The binder covered a mostly helical surface on an HTH iclR-type domain-containing protein, a band of leucines and other nonpolar residues with charged side chains at either end.

Target sequence: MSVQTNKSSEKVLDVLTVMLGHFAHGLTPGELAKATDLSPSSITRYVATLEEAGFAERIPETGRIRPSVKLAQHAVAILRSLEAARSRLDELTTRITIER

The starting design was a helical minibinder of 94 residues: SEEENFKKAIKLSMLAQVMKNRLKEKIEKLSELGADEDLVAQFKVKAAEFFKSAKKIIKKAAKTGDFEGALEKMFNKYQKVSRKLEKAIKEALQ

In silico complex, binder last:
Amino acid sequence: MSVQTNKSSEKVLDVLTVMLGHFAHGLTPGELAKATDLSPSSITRYVATLEEAGFAERIPETGRIRPSVKLAQHAVAILRSLEAARSRLDELTTRITIER
Amino acid sequence: SEEENFKKAIKLSMLAQVMKNRLKEKIEKLSELGADEDLVAQFKVKAAEFFKSAKKIIKKAAKTGDFEGALEKMFNKYQKVSRKLEKAIKEALQ
Repeated sequence: MSVQTNKSSEKVLDVLTVMLGHFAHGLTPGELAKATDLSPSSITRYVATLEEAGFAERIPETGRIRPSVKLAQHAVAILRSLEAARSRLDELTTRITIER
Repeated sequence: SEEENFKKAIKLSMLAQVMKNRLKEKIEKLSELGADEDLVAQFKVKAAEFFKSAKKIIKKAAKTGDFEGALEKMFNKYQKVSRKLEKAIKEALQ
């Protein structure tokens, strides 16, 4: 992987991270450019990349850009599953370590 | 592949944000229960530090391909903060 490829991937992840912080209302391209310190042309290209891959979407009513709701729902489900699995392990550990 | 690693990094980034939002919700609950202002501020710092660490973990995983290790590290860090916060909430409910 070239240095330029890694740099572009990191910038796209930075753009997504900013979007994730404003999920309810989304952000305009100008707000994204300001928050990431990237040029408007770079923001246009990175947003298009995220949209094409299914990671970002436009809010129909305002045209503002936000992370995919479907992917956010999957992430919530994953976190709930991880928390449940950890809770079951803690419960088993407690039962095994009960003093007699 | 590089493309698969990138997609996995995006998915982990989404998960990290959900974890951050979950911590934020708990911190807001702690504040609403009347907890000490300094304690609430300390948890806000801990949540920000978690998210900063999560971003570093994800970027490293995008280079190395070790997403299972990254997920485990990220979740463990999240849980340390989350459990302390749940304990504080329980004490505030007393």

Every structure and binding outcome here came from computation, with nothing measured at the bench. Each mutant was made from the best design so far, called the template, and compared with it. Edits always refer to binder positions.

## Mutant 1: N76E

N76E was predicted to be tolerated. On the binder's third helix, a hydrogen bond to target R86 became a salt bridge with the same arginine. Pairing the charges brought no clear gain, perhaps because water competes well for both, and the template stayed.

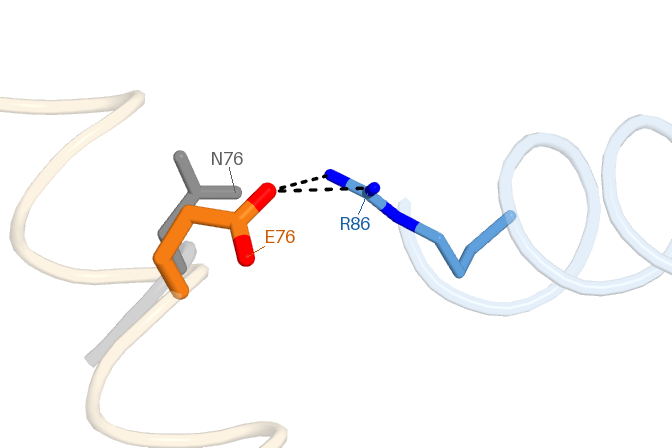
N76E beside target R86, with the old side chain in gray, the new one in orange and the target residue in blue. These views use one predicted model apiece and draw its polar contacts as dashes; the text follows the consensus of the predictions, so the two can differ.

## Mutant 2: F6L+L15D

F6L+L15D left predicted binding about the same and was not kept. On the first helix, L6 retained phenylalanine's contacts with target S9, V12 and L13, while D15 held target I78 but lost L79. Aspartate suits such greasy neighbours poorly, though new contacts elsewhere, with target L50 and L82, may have compensated.

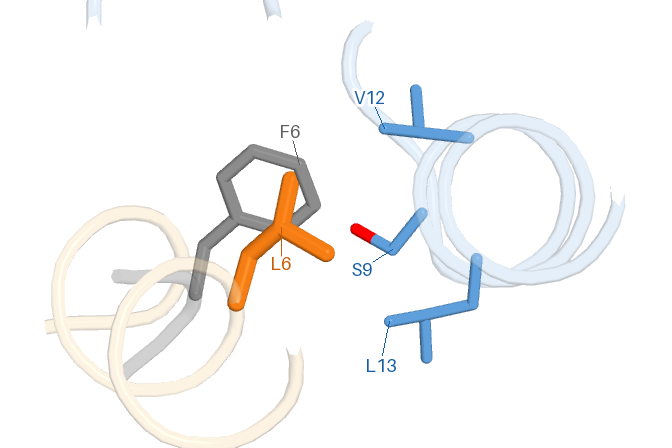
F6L with target S9, V12 and L13.

## Mutant 3: K59R

K59R matched the template in silico without replacing it. Both side chains formed a salt bridge from the second helix to target D14, suggesting that either positive group served.

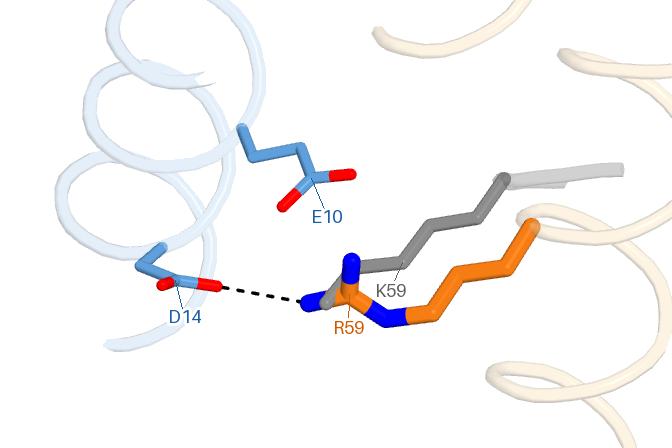
K59R near target E10 and D14.

## Mutant 4: M19F

M19F was predicted to bind far more weakly. Methionine had rested against target L79, and the mutant could not be placed reliably on the target. A rigid ring may not have fitted where a flexible chain did.

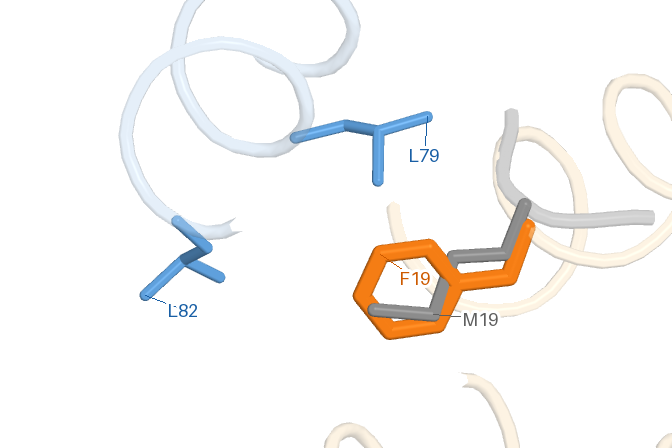
M19F alongside target L79 and L82.

## Mutant 5: F75V

F75V was expected to hurt badly. From the third helix, phenylalanine had spanned target L79, L82, E83 and R86; with valine, no convincing bound arrangement emerged. The short, branched side chain probably could not cover that stretch, and it is also less comfortable in a helix.

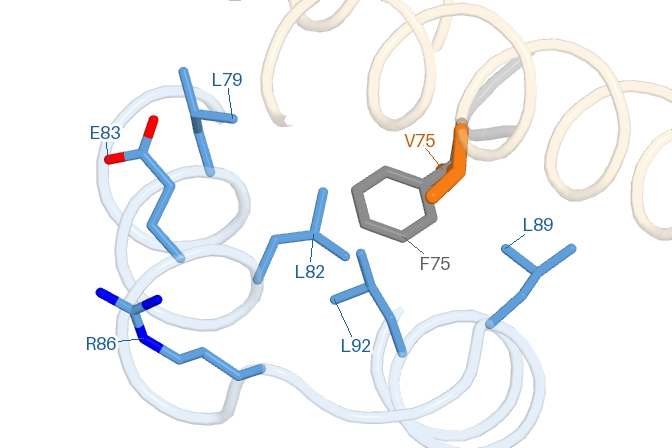
F75V with target residues including L79, L82, E83 and R86.

## Mutant 6: A9G+R83M

A9G+R83M underperformed in silico. Alanine's contact with target L13 dwindled to a graze, while M83 gave up arginine's salt bridge to target D90 and found no lasting partner. Removing a positive charge near target R86 apparently did not compensate, though either edit could have caused the decline.

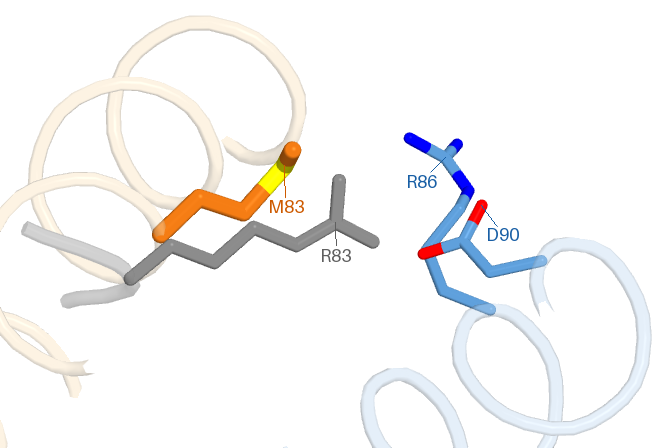
R83M near target R86 and D90.

## Mutant 7: V18L+R83N

For V18L+R83N, the prediction was weaker binding. L18 kept target A75 and V76 but lost L79, as did binder Y78, and N83 dropped the salt bridge to target D90. Both mutants lacking R83 had now fallen behind, hinting that the bridge mattered, but neither isolated it.

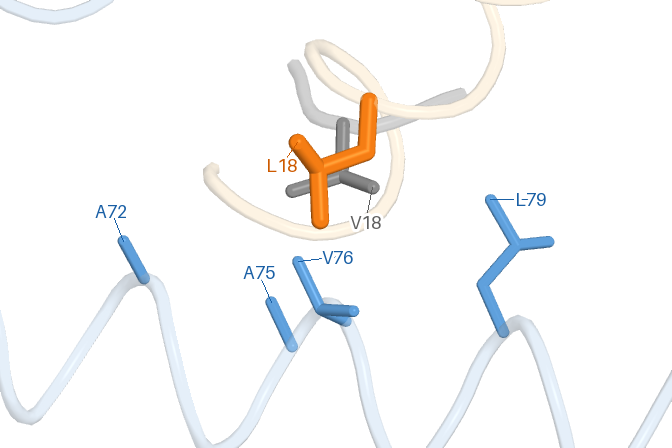
V18L among target A72, A75, V76 and L79.

## Mutant 8: E2I+F51M

E2I+F51M was predicted to be neutral and was set aside. Binder position 2 went from brushing target T5 to brushing Q4, and M51 lost phenylalanine's contact with target T17. Both positions seemed peripheral.

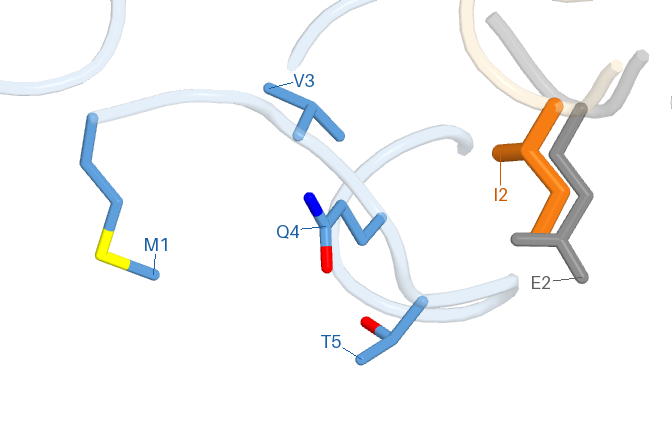
E2I beside target M1, V3, Q4 and T5.

## Mutant 9: Q79R

Q79R was predicted to be damaging. Glutamine had only skimmed target E83 and R86, whereas arginine formed a salt bridge to target D90 and lay against the similarly charged R86. Binder N76 lost its hydrogen bond to that arginine, and binder F75 lost target L79. Repulsion and disturbed neighbours plausibly outweighed the new bridge.

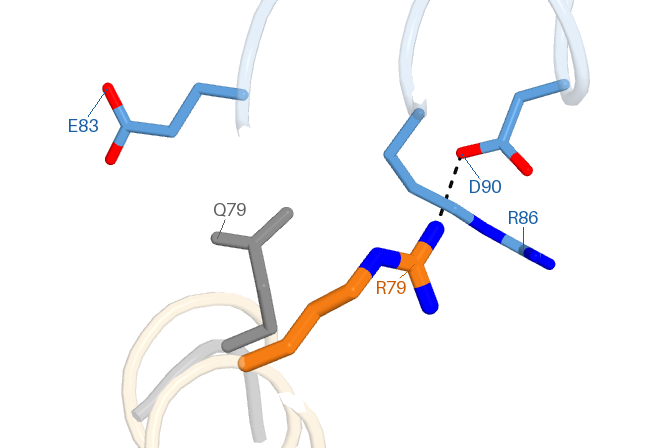
Q79R with target E83, R86 and D90.

## Mutant 10: A9V

A9V made little difference to predicted binding, so the template stood. Valine lost alanine's steady contact with target L13, but binder K59 picked that residue up, one of several nearby shifts that may have balanced out.

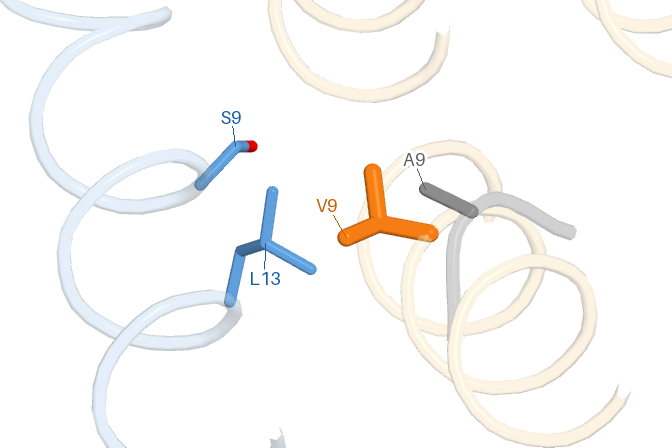
A9V near target S9 and L13.

## Mutant 11: A9L+Q17L

A9L+Q17L was expected neither to help nor to hurt, and was not adopted. Binder position 9 switched from target L13 to S9, while L17 lay on target L20 just as glutamine had. Extra hydrophobicity here offered no evident reward.

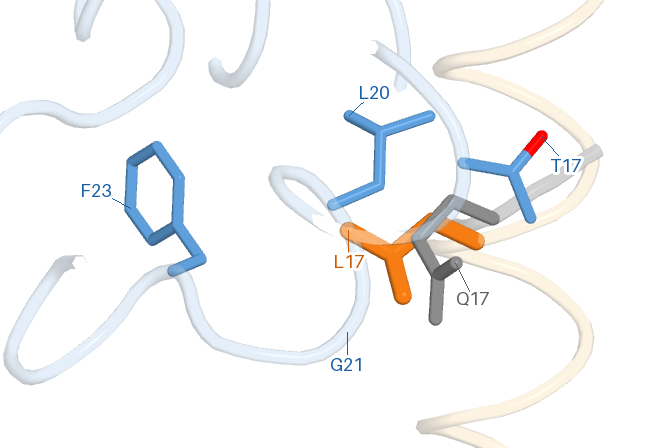
Q17L with target T17, L20, G21 and F23.

## Mutant 12: F6L+I10V

F6L+I10V was predicted to bind more tightly and became the template. Both side chains shrank: L6 kept target L13 but lost S9 and V12, and V10 kept target L16 and F55 but lost L13. Elsewhere, binder R83 settled against target R86 and binder F51 left target T17. These contacts did not readily explain the gain. F6L had also appeared in a neutral mutant, but with a different partner, so neither edit could take sole credit.

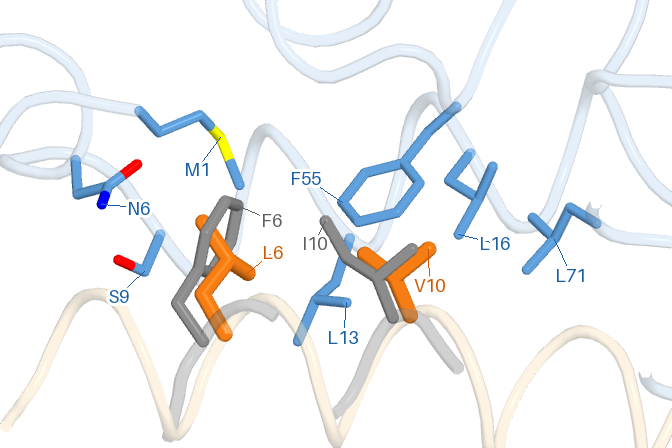
F6L+I10V amid target residues including S9, L13, L16 and F55.

## Mutant 13: L6W+A9W

L6W+A9W underperformed the new template in silico. Both positions had touched target L13. Now W6 reached target V12, T49, L50 and F55, and W9 met target S9. The bulky rings found new partners but abandoned L13, possibly keeping the first helix from seating well.

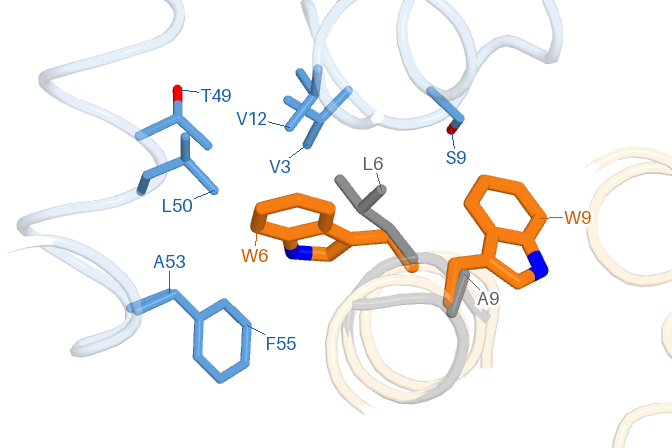
L6W+A9W with target residues including S9, V12, T49, L50 and F55.

## Mutant 14: M14R+L15M

M14R+L15M was predicted to be severely damaging. Binder M14 had occupied a nonpolar hollow lined by target L20, P67, L71, A72 and A75, with binder L15 against target I78 and L79. The mutant had no trustworthy placement. Burying arginine's charge was the likeliest problem, although L15M may have contributed.

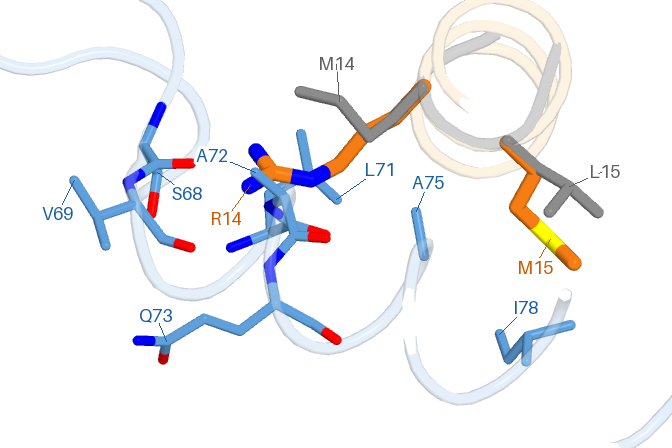
M14R+L15M laid onto the template's pose, near target residues including L71, A72, A75 and I78.

## Mutant 15: L15Q+F75M

With L15Q+F75M, binding was predicted to be much weaker. Q15 kept target I78 and hydrogen-bonded to the backbone of target A75, while M75 retained only target L82 from phenylalanine's broad footprint. Both lost target L79, and a new hydrogen bond was probably poor payment for that much nonpolar contact.

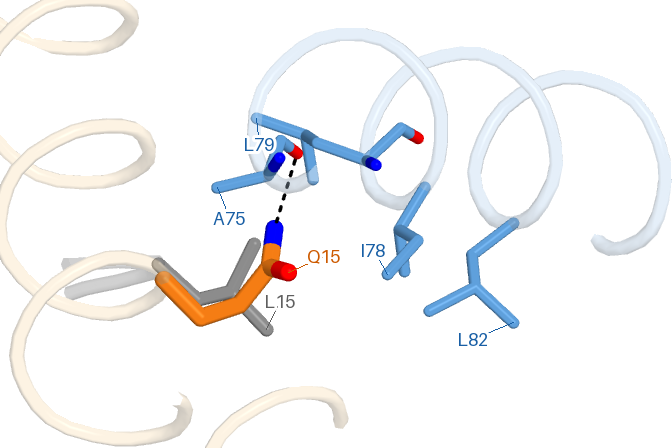
L15Q beside target A75, I78, L79 and L82.

## Mutant 16: M14F

M14F outperformed the template by a wide margin in silico and was carried forward. The ring kept methionine's contacts with target L20, P67, L71 and A72, gave up A75, and added L16 and S68. Binder F51 also regained target T17. As a lone edit, M14F earned the credit, most likely because a broad, rigid side chain filled the hollow more completely.

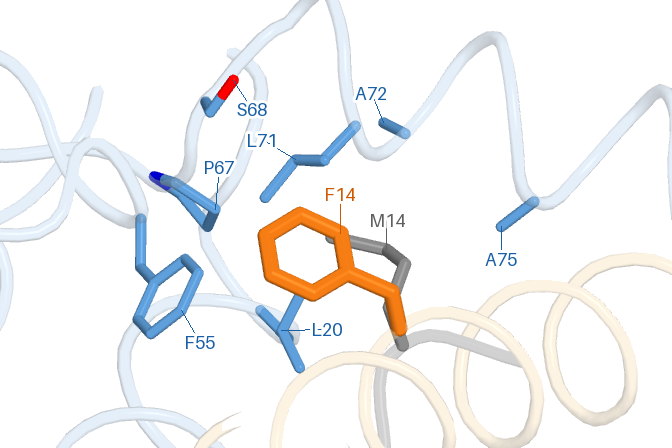
M14F among target residues including L20, P67, S68, L71 and A72.

## Mutant 17: F14M+A62L

F14M+A62L was expected to hurt, and the template stayed. Methionine returned to its earlier contacts, regaining target A75 but losing L16 and S68. On the second helix, L62 reached target S9 and E10, where alanine had merely grazed L13. Given the previous mutant, losing the ring was the probable cause.

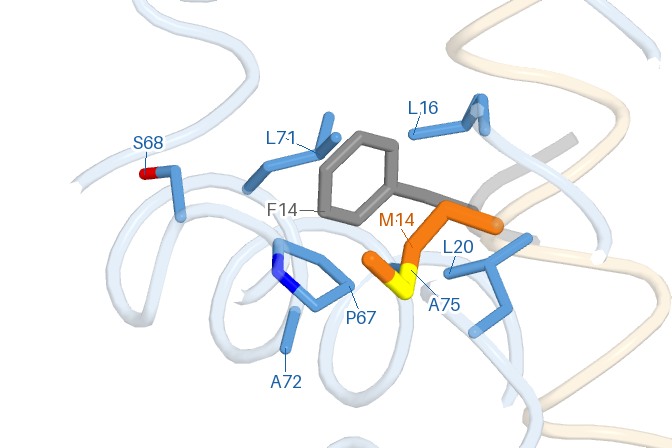
F14M with target L16, L20, P67, S68, L71, A72 and A75.

## What the predictions favored

The best design was mutant 16, carrying F6L+I10V+M14F. It had a confidently modelled interface and was predicted to bind far more tightly than the starting design.

Final sequence: SEEENLKKAVKLSFLAQVMKNRLKEKIEKLSELGADEDLVAQFKVKAAEFFKSAKKIIKKAAKTGDFEGALEKMFNKYQKVSRKLEKAIKEALQ

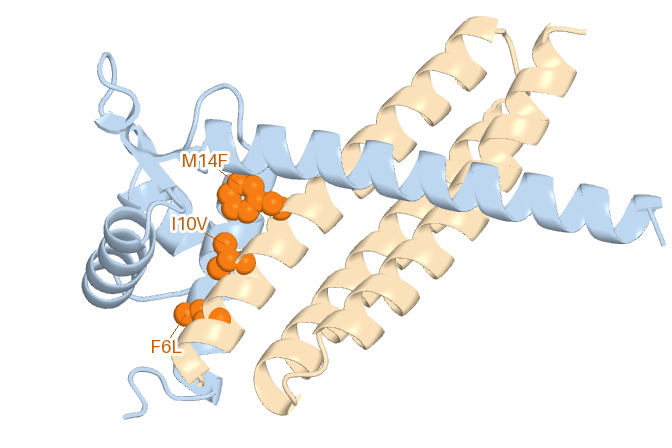
The final complex, with the target in pale blue, the binder in pale orange and side chains that differ from the start as orange spheres.

The predictions favored two aromatic anchors on the binder: F14 in the hollow around target L16, L20 and L71, and F75 across target L79, L82, E83 and R86. Nonpolar binder residues L15, V18 and M19 gathered around target L79, joined by Y78, which also hydrogen-bonded to target E83. Near target L13 and F55, modest side chains did best, with leucine at binder position 6, alanine at 9 and valine at 10.

At the edges, the favored design paired binder K59, K63 and R83 with target D14, E10 and D90, respectively. Arginine served equally at position 59, as did glutamate for asparagine at 76. The changes to avoid were a ring at 19, a small side chain at 75 and arginine at 79. On the less direct evidence of paired edits, the predictions also argued against tryptophans at 6 and 9, removing the positive charge at 83, and burying a charge at 14.